# Recognition of a DUF5615 domain by a minibinder

The target was a DUF5615 domain-containing protein from Cytophagales.

Target sequence: MSALHFIVDTQLPPVLATYLRRKGFNATHTINYPSAQFLSDPEIRSIAIEENRIIITKDEDFSDYYWVKGTPPRVLQLTLGNIRNNDLVDLIESNLPQIVTLFEQGAGFVIFGRTELIAY

Starting binder sequence: SEIARQLARLRRQLPDLELEELSDEFKRILRQFVRKRHEAHRTGDAAALERHLAEFKAAVDREIRRLAQ

Predicted complex (target, then binder):
Amino acid sequence: MSALHFIVDTQLPPVLATYLRRKGFNATHTINYPSAQFLSDPEIRSIAIEENRIIITKDEDFSDYYWVKGTPPRVLQLTLGNIRNNDLVDLIESNLPQIVTLFEQGAGFVIFGRTELIAY
Amino acid sequence: SEIARQLARLRRQLPDLELEELSDEFKRILRQFVRKRHEAHRTGDAAALERHLAEFKAAVDREIRRLAQ
Repeated sequence: MSALHFIVDTQLPPVLATYLRRKGFNATHTINYPSAQFLSDPEIRSIAIEENRIIITKDEDFSDYYWVKGTPPRVLQLTLGNIRNNDLVDLIESNLPQIVTLFEQGAGFVIFGRTELIAY
Repeated sequence: SEIARQLARLRRQLPDLELEELSDEFKRILRQFVRKRHEAHRTGDAAALERHLAEFKAAVDREIRRLAQ
């Protein structure tokens, strides 16, 4: 039921997008696009703008772009280190209500780490 | 926010700036400041916040000068 839409970056597993879809979100992964893993960062940023998606990423370059250029408009930056896919999905599940609330309240940039959830 | 205000200074001086033109050192300082600011606010350490902000302002000034040459 949430209006939040997501795109999951190539470095993160497609099962994260599958999980978000099961929870009722409109979520894609880069593999769902014609260029798949070859989508460039500018193309991913364009998708986020055009489709109104929050980029979920481990890559600090999207975060640098957010701060320096003001695009993409919204980023969820994961700082979880090496993590098994099941553990990643479990951590997201445990924190999803808070993450969603932060973006719905107007956050543009959210850091999700093992011991921190920070919004800007 | 103060991060946005300082980066606006960079953009105003260098309107055609591409992210690839920013030094790795500056990007590292930016990422560190984002986290240092949060920690200083969480712990109520006003002196640390002032130091971190001063360091970030100086890094922005250096980057502007570097890119203007």

All structures and binding outcomes described here were computed predictions, not measurements.

## Round 1

With L to V at position 7 and L to P at position 19, the binder was predicted to far outbind the starting design. In the first helix, V7 kept leucine's contact with target V68 but gave up W67. Loop residue P19 still lay against target D64, Y65 and V68, and now reached K69. Beside it, binder E18 gained a salt bridge to K69 and E20 a hydrogen bond to Y65, while R11 lost its bond to the W67 backbone.

Proline restricts the backbone and may have set the loop in a favorable shape, although neither edit was tested alone. This variant became the template, the best design so far and the basis for further edits.

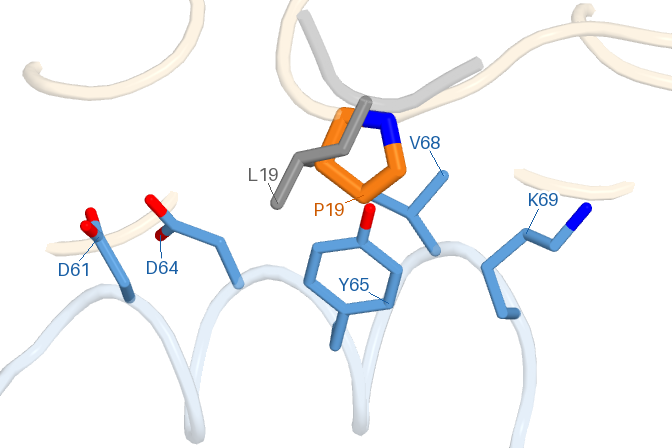
L to P at binder position 19 beside target D64, Y65, V68 and K69, with the old side chain gray, the new one orange and target residues blue. These views use one predicted model apiece and draw its polar contacts as dashes; the description keeps to bonds found in a majority of the models.

## Round 2

The predicted affinity after L to K at position 22 and R to Y at position 35 came out far behind the template's. No reliable bound arrangement emerged. Loop residue L22 had rested on target V68, and R35, in the second helix, had paired with target E116. Adding a charge at a nonpolar contact and removing one from a salt bridge could each have been costly.

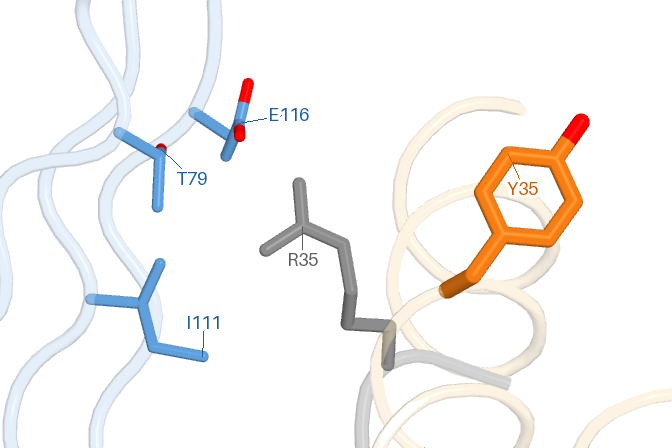
R to Y at binder position 35, with target T79, I111 and E116.

## Round 3

The edits R to Y at position 37 and H to L at position 38 left the binder likely looser than the template. In the second helix, Y37 lost arginine's contact with target Y120, whereas L38 kept I118 and added Y120. Binder L22 also left target V68. The new nonpolar contact apparently did not offset the losses.

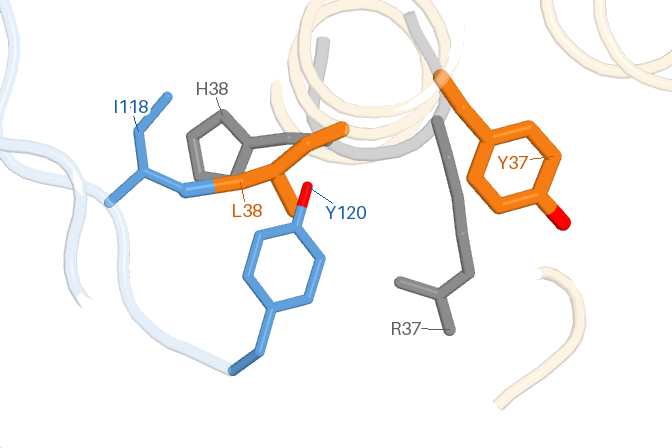
R to Y at binder position 37 and H to L at 38, with target I118 and Y120.

## Round 4

After E to D at position 20 and V to T at position 34, modelled binding deteriorated. The shorter D20 lost its hold on target Y65. In the second helix, T34 stayed against Y120 and kept the backbone hydrogen bond, but left W67. Binder V7 and L22 lost target V68 as L17 gained it, and R37 lost Y120. Threonine swaps one of valine's methyl groups for a hydroxyl, plausibly a poorer fit against aromatic rings.

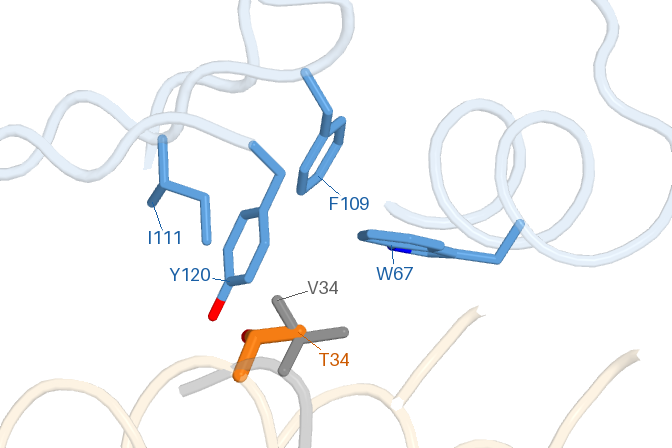
V to T at binder position 34, with target W67, F109, I111 and Y120.

## Round 5

As for R to M at position 11 and E to K at position 18, the binder ended up with much worse predicted binding and no dependable pose. First-helix R11 had sat near the like charge of target K69, so methionine might have relieved repulsion. However, E18 had paired with K69 and hydrogen-bonded to Y65, and a lysine there would have turned attraction into repulsion.

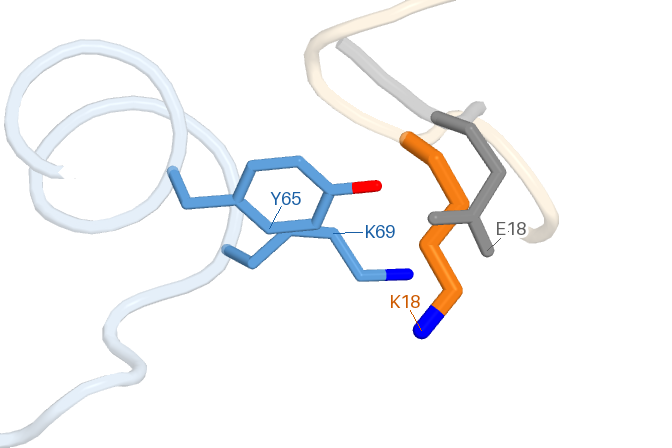
E to K at binder position 18, overlaid on the template's pose, with target Y65 and K69.

## Round 6

The computed verdict on R to Y at position 11 was greatly reduced binding. The model could not place the binder with confidence. This lone edit showed that removing the charge near target K69 was not enough to help, and that the previous loss could not be assigned solely to position 18. The template's contacts did not explain the preference for arginine.

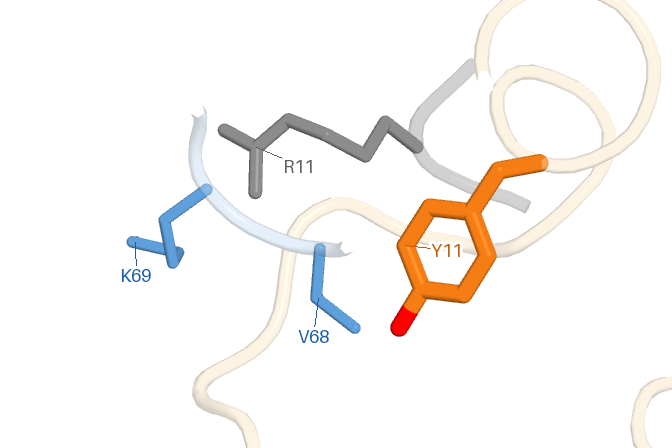
R to Y at binder position 11, overlaid on the template's pose, with target V68 and K69.

## Round 7

With L to H at position 17 and E to K at position 18, the binder appeared in the model to fall far short of the template. Its placement was again uncertain. Loop residue L17 had bonded to target K69 through its backbone, which histidine could in principle also do. The charge reversal facing K69 was the more obvious suspect, though it was not isolated.

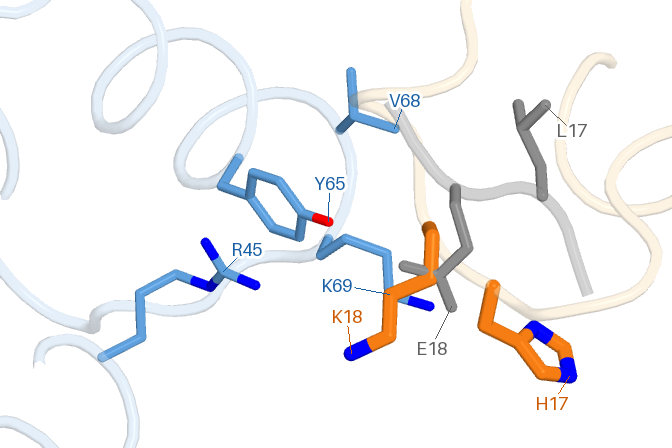
L to H at binder position 17 and E to K at 18, overlaid on the template's pose, with target R45, Y65, V68 and K69.

## Round 8

The predicted affinity after E to D at position 20 and R to F at position 37 came out about even with the template, which was retained. D20 only grazed target Y65 and F37 lost Y120, while binder R11 picked up V68 and H38 picked up Y120. The original contacts at 20 and 37 thus seemed dispensable, which cast suspicion on the accompanying edits at 38 and 34 in rounds 3 and 4.

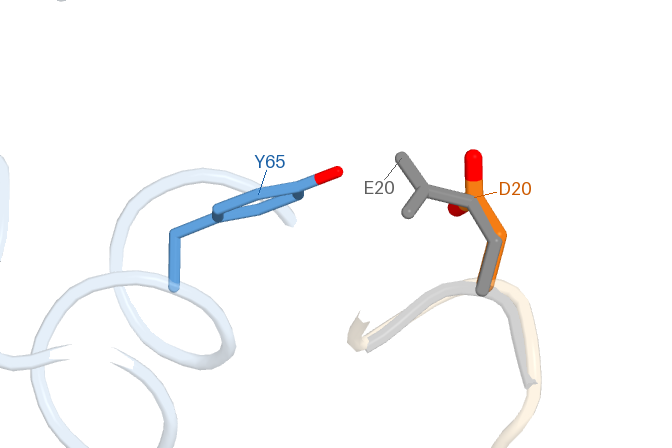
E to D at binder position 20, with target Y65.

## Round 9

The edit K to T at position 27 made the binder likely looser than the template. K27, in the second helix, had lain against target D64, which threonine scarcely reached. Lysine's length and positive charge probably suited this acidic surface, and threonine is also less favorable in a helix.

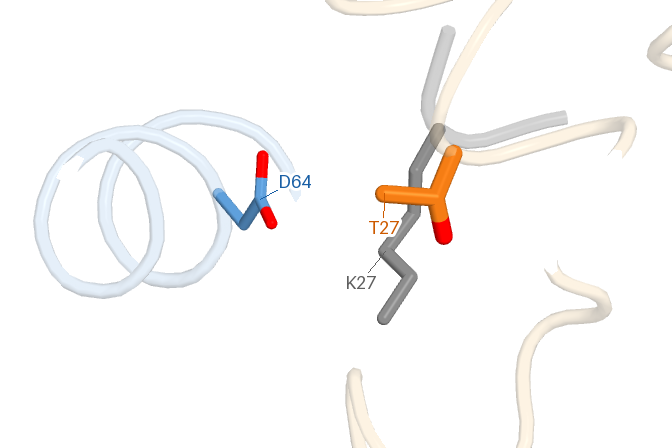
K to T at binder position 27, with target D64.

## Round 10

After I to P at position 3, predicted binding improved, and this variant became the template. P3 kept isoleucine's contacts with target W67 and Y120. Binder A4 now met W67 too, while R35 reached target I118 and H38 reached Y120. Proline is readily tolerated in the first turn of a helix, and its compact ring may have nestled better against the aromatic side chains.

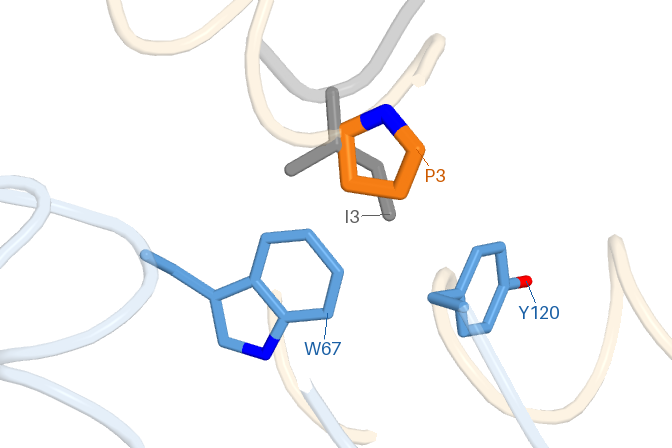
I to P at binder position 3, with target W67 and Y120.

## Round 11

As for R to A at position 28 and H to Y at position 38, the binder ended up binding much worse in the prediction. Second-helix position 28 made no lasting contact in either form. Y38 kept target I118 but lost histidine's contact and backbone hydrogen bond with Y120. Binder A4 left W67 and E20 left Y65, although L17 gained V68. The larger ring at 38 may have shifted the binder's seating.

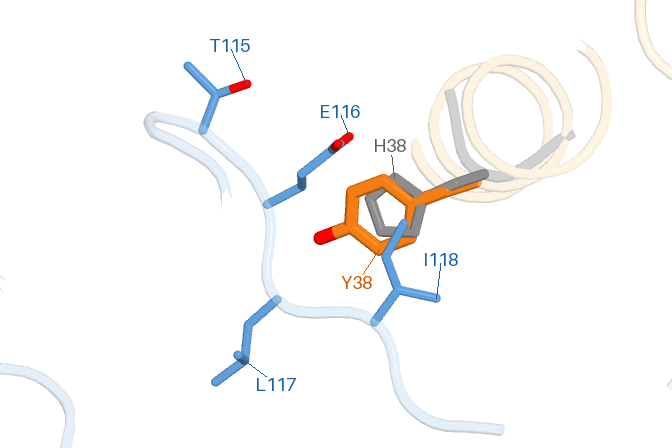
H to Y at binder position 38, with the template overlaid on the new pose and target T115, E116, L117 and I118 shown.

## Round 12

The predicted verdict on E to V at position 18 and E to M at position 20 was sharply reduced binding. No convincing complex formed. The nonpolar replacements could supply neither E18's salt bridge to target K69 nor E20's hydrogen bond to Y65. Since weakening the latter contact had been tolerated in round 8, the salt bridge was plausibly the greater loss.

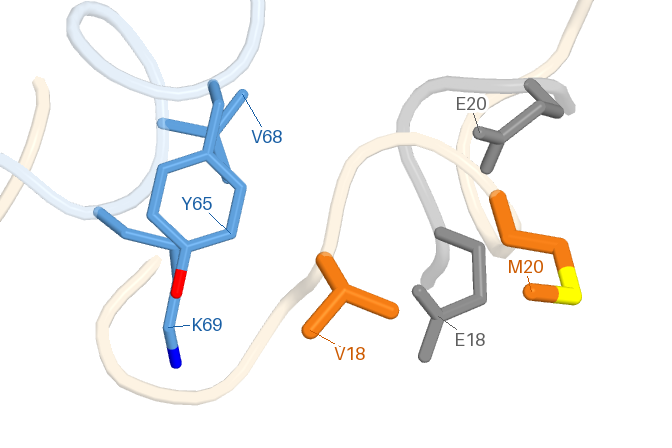
E to V at binder position 18 and E to M at 20, with target Y65, V68 and K69.

## Round 13

With L to Y at position 14 and E to D at position 21, the binder was predicted to outbind the template, and it took over that role. Neither loop position touched the target consistently, before or after. Between them, binder L17 gained contact with target V68, and P19 with D64. Any benefit was presumably indirect, through loop shape, and could not be credited to either edit alone.

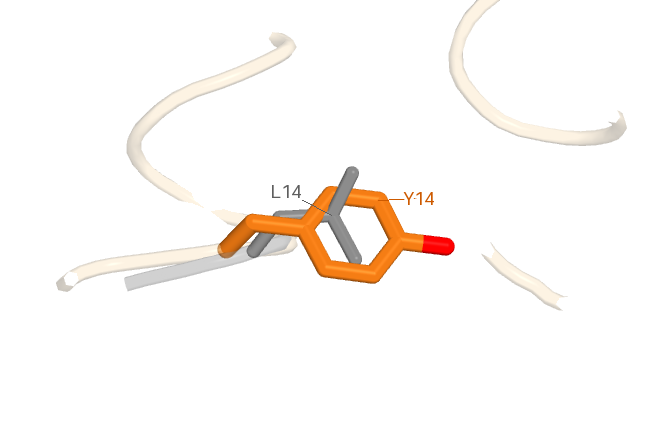
L to Y at binder position 14, with no target residue near enough to be drawn.

## Round 14

The computed affinity after L to F at position 17 and L to I at position 22 came out far behind. F17 stayed on target V68 but lost the backbone hydrogen bond to K69, and I22 only brushed V68. Binder P3, V7 and P19 also lost contact with target Y120, V68 and D64, respectively. Both replacements were hydrophobic, suggesting that shape mattered as well around V68.

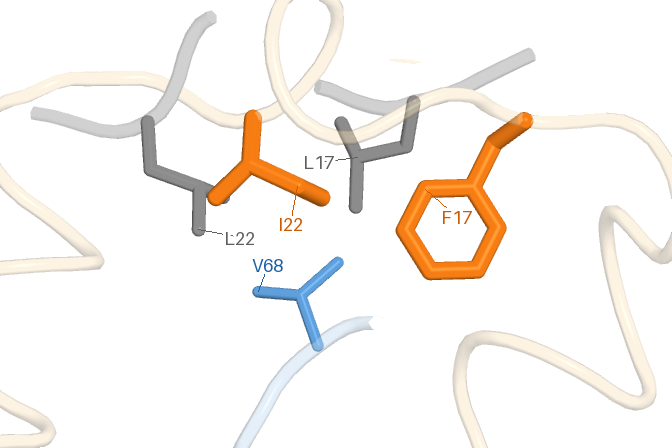
L to F at binder position 17 and L to I at 22, with target V68.

## Round 15

The edit P to G at position 3 left the binder likely much looser than the template. It had no well-defined pose. Glycine offered no side chain to target W67 and Y120 and made the backbone more flexible. Together with round 10, this suggested that the site needed nonpolar bulk, best supplied by proline among the residues tried.

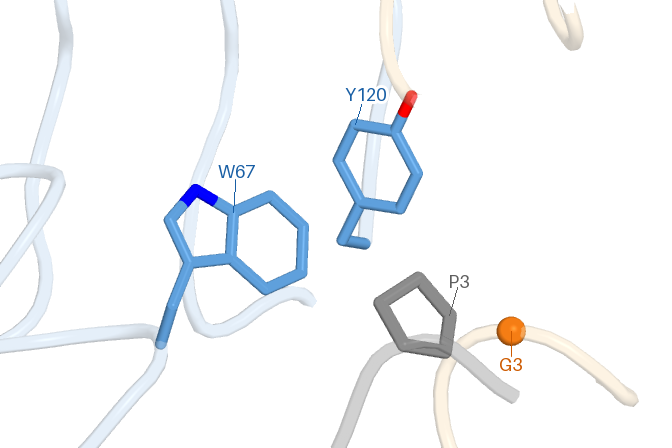
P to G at binder position 3, with target W67 and Y120.

## Round 16

After P to S at position 19 and L to N at position 22, modelled binding deteriorated severely. The binder could not be reliably positioned. P19 had spanned target D64, Y65, V68 and K69, and L22 had helped cover V68. The polar replacements probably weakened this nonpolar cover, and serine also lacked proline's rigidity.

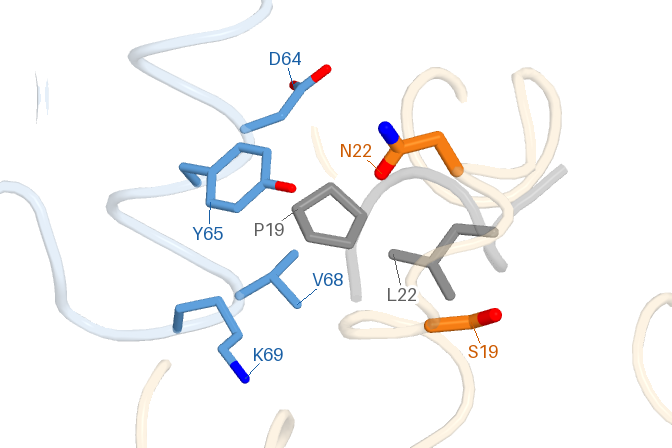
P to S at binder position 19 and L to N at 22, overlaid on the template's pose, with target D64, Y65, V68 and K69.

## Round 17

As for K to E at position 27 and L to Y at position 30, the binder ended up with far weaker expected binding. The model settled on no trustworthy pose. Glutamate would have faced the like charge of target D64, and tyrosine may have been too bulky where second-helix L30 had met target W67. Either could have accounted for the loss.

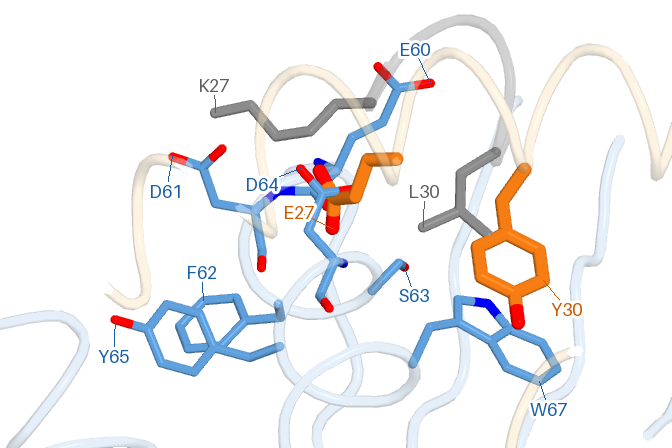
K to E at binder position 27 and L to Y at 30, overlaid on the template's pose, with target E60, D61, D64, Y65 and W67.

## Round 18

The computed verdict on R to M at both positions 11 and 35 was greatly reduced binding. M11 touched target V68 but lost the hydrogen bond that R11 made to its backbone in this template. M35 kept I118 but lost I111 and the salt bridge to E116. Binder V7 gained W67, while P3 left Y120, L17 left V68 and P19 left D64. Methionine apparently mimicked arginine's nonpolar stem without replacing its charged, hydrogen-bonding tip.

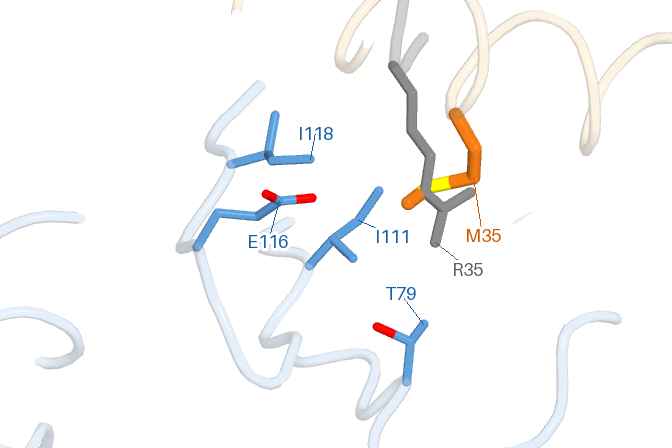
R to M at binder position 35, with target T79, I111, E116 and I118.

## Round 19

With L to I at position 17 and H to R at position 38, the binder was predicted to underperform the template by a wide margin. I17 kept the backbone bond to target K69 but lost V68. R38 stayed on I118 and paired with E116, while binder R35 lost both E116 and I111. Binder R31 gained a salt bridge to target D61, and P3 left Y120. The new arginine seemed to displace R35 from its partner, so that salt bridge was merely an exchange.

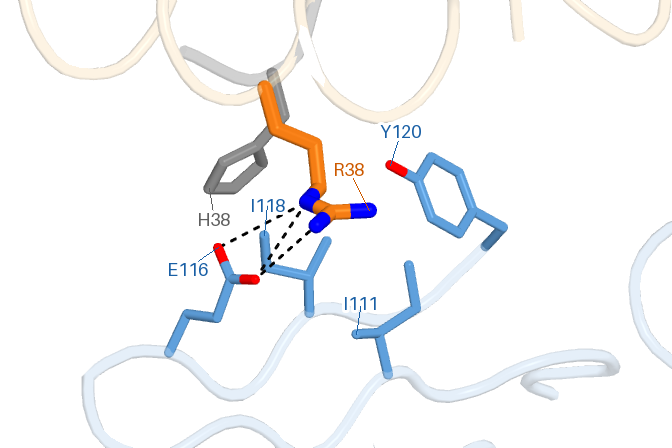
H to R at binder position 38, with the template overlaid on the new pose and target I111, E116, I118 and Y120 shown.

## The final design

The best design was the round 13 template, carrying I to P at position 3, L to V at 7, L to Y at 14, L to P at 19 and E to D at 21. It was predicted to bind far better than the starting design, with a confidently modelled interface.

Final binder sequence: SEPARQVARLRRQYPDLEPEDLSDEFKRILRQFVRKRHEAHRTGDAAALERHLAEFKAAVDREIRRLAQ

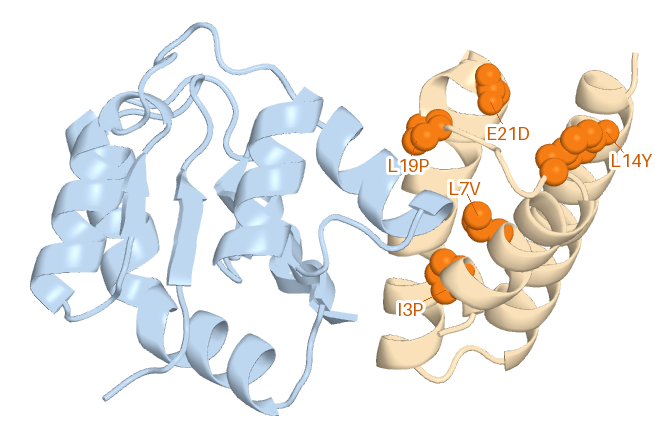
The final complex, with the target pale blue, the binder pale orange and side chains differing from the start as orange spheres.

## What the target wanted from a binder

The predictions favored closely fitting nonpolar side chains around target W67, V68 and Y120. Binder P3 and V34 met both aromatic rings, L30 met W67, and V7, L17, P19 and L22 surrounded V68. Proline at 3 was the only edit shown on its own to improve predicted binding. The best loop combined P19 with Y14 and D21, which made no steady target contact.

Around this core, the predictions favored complementary charges: binder E18 for target K69, K27 beside D64, and R35 for E116. Binder R31, never edited, paired with target E60 and D64. Arginine was preferred at 11, where it bonded to the target's V68 backbone, and histidine at 38, against target I118. Binder positions 20 and 37 appeared more forgiving.

The predictions argued against glycine at binder position 3, threonine at 27 and tyrosine at 11. Less directly, because these edits came in pairs, they argued against reversing or removing the paired charges, putting polar residues at 19, 22 or 34, and reshaping the side chains at 17, 22, 30 or 38.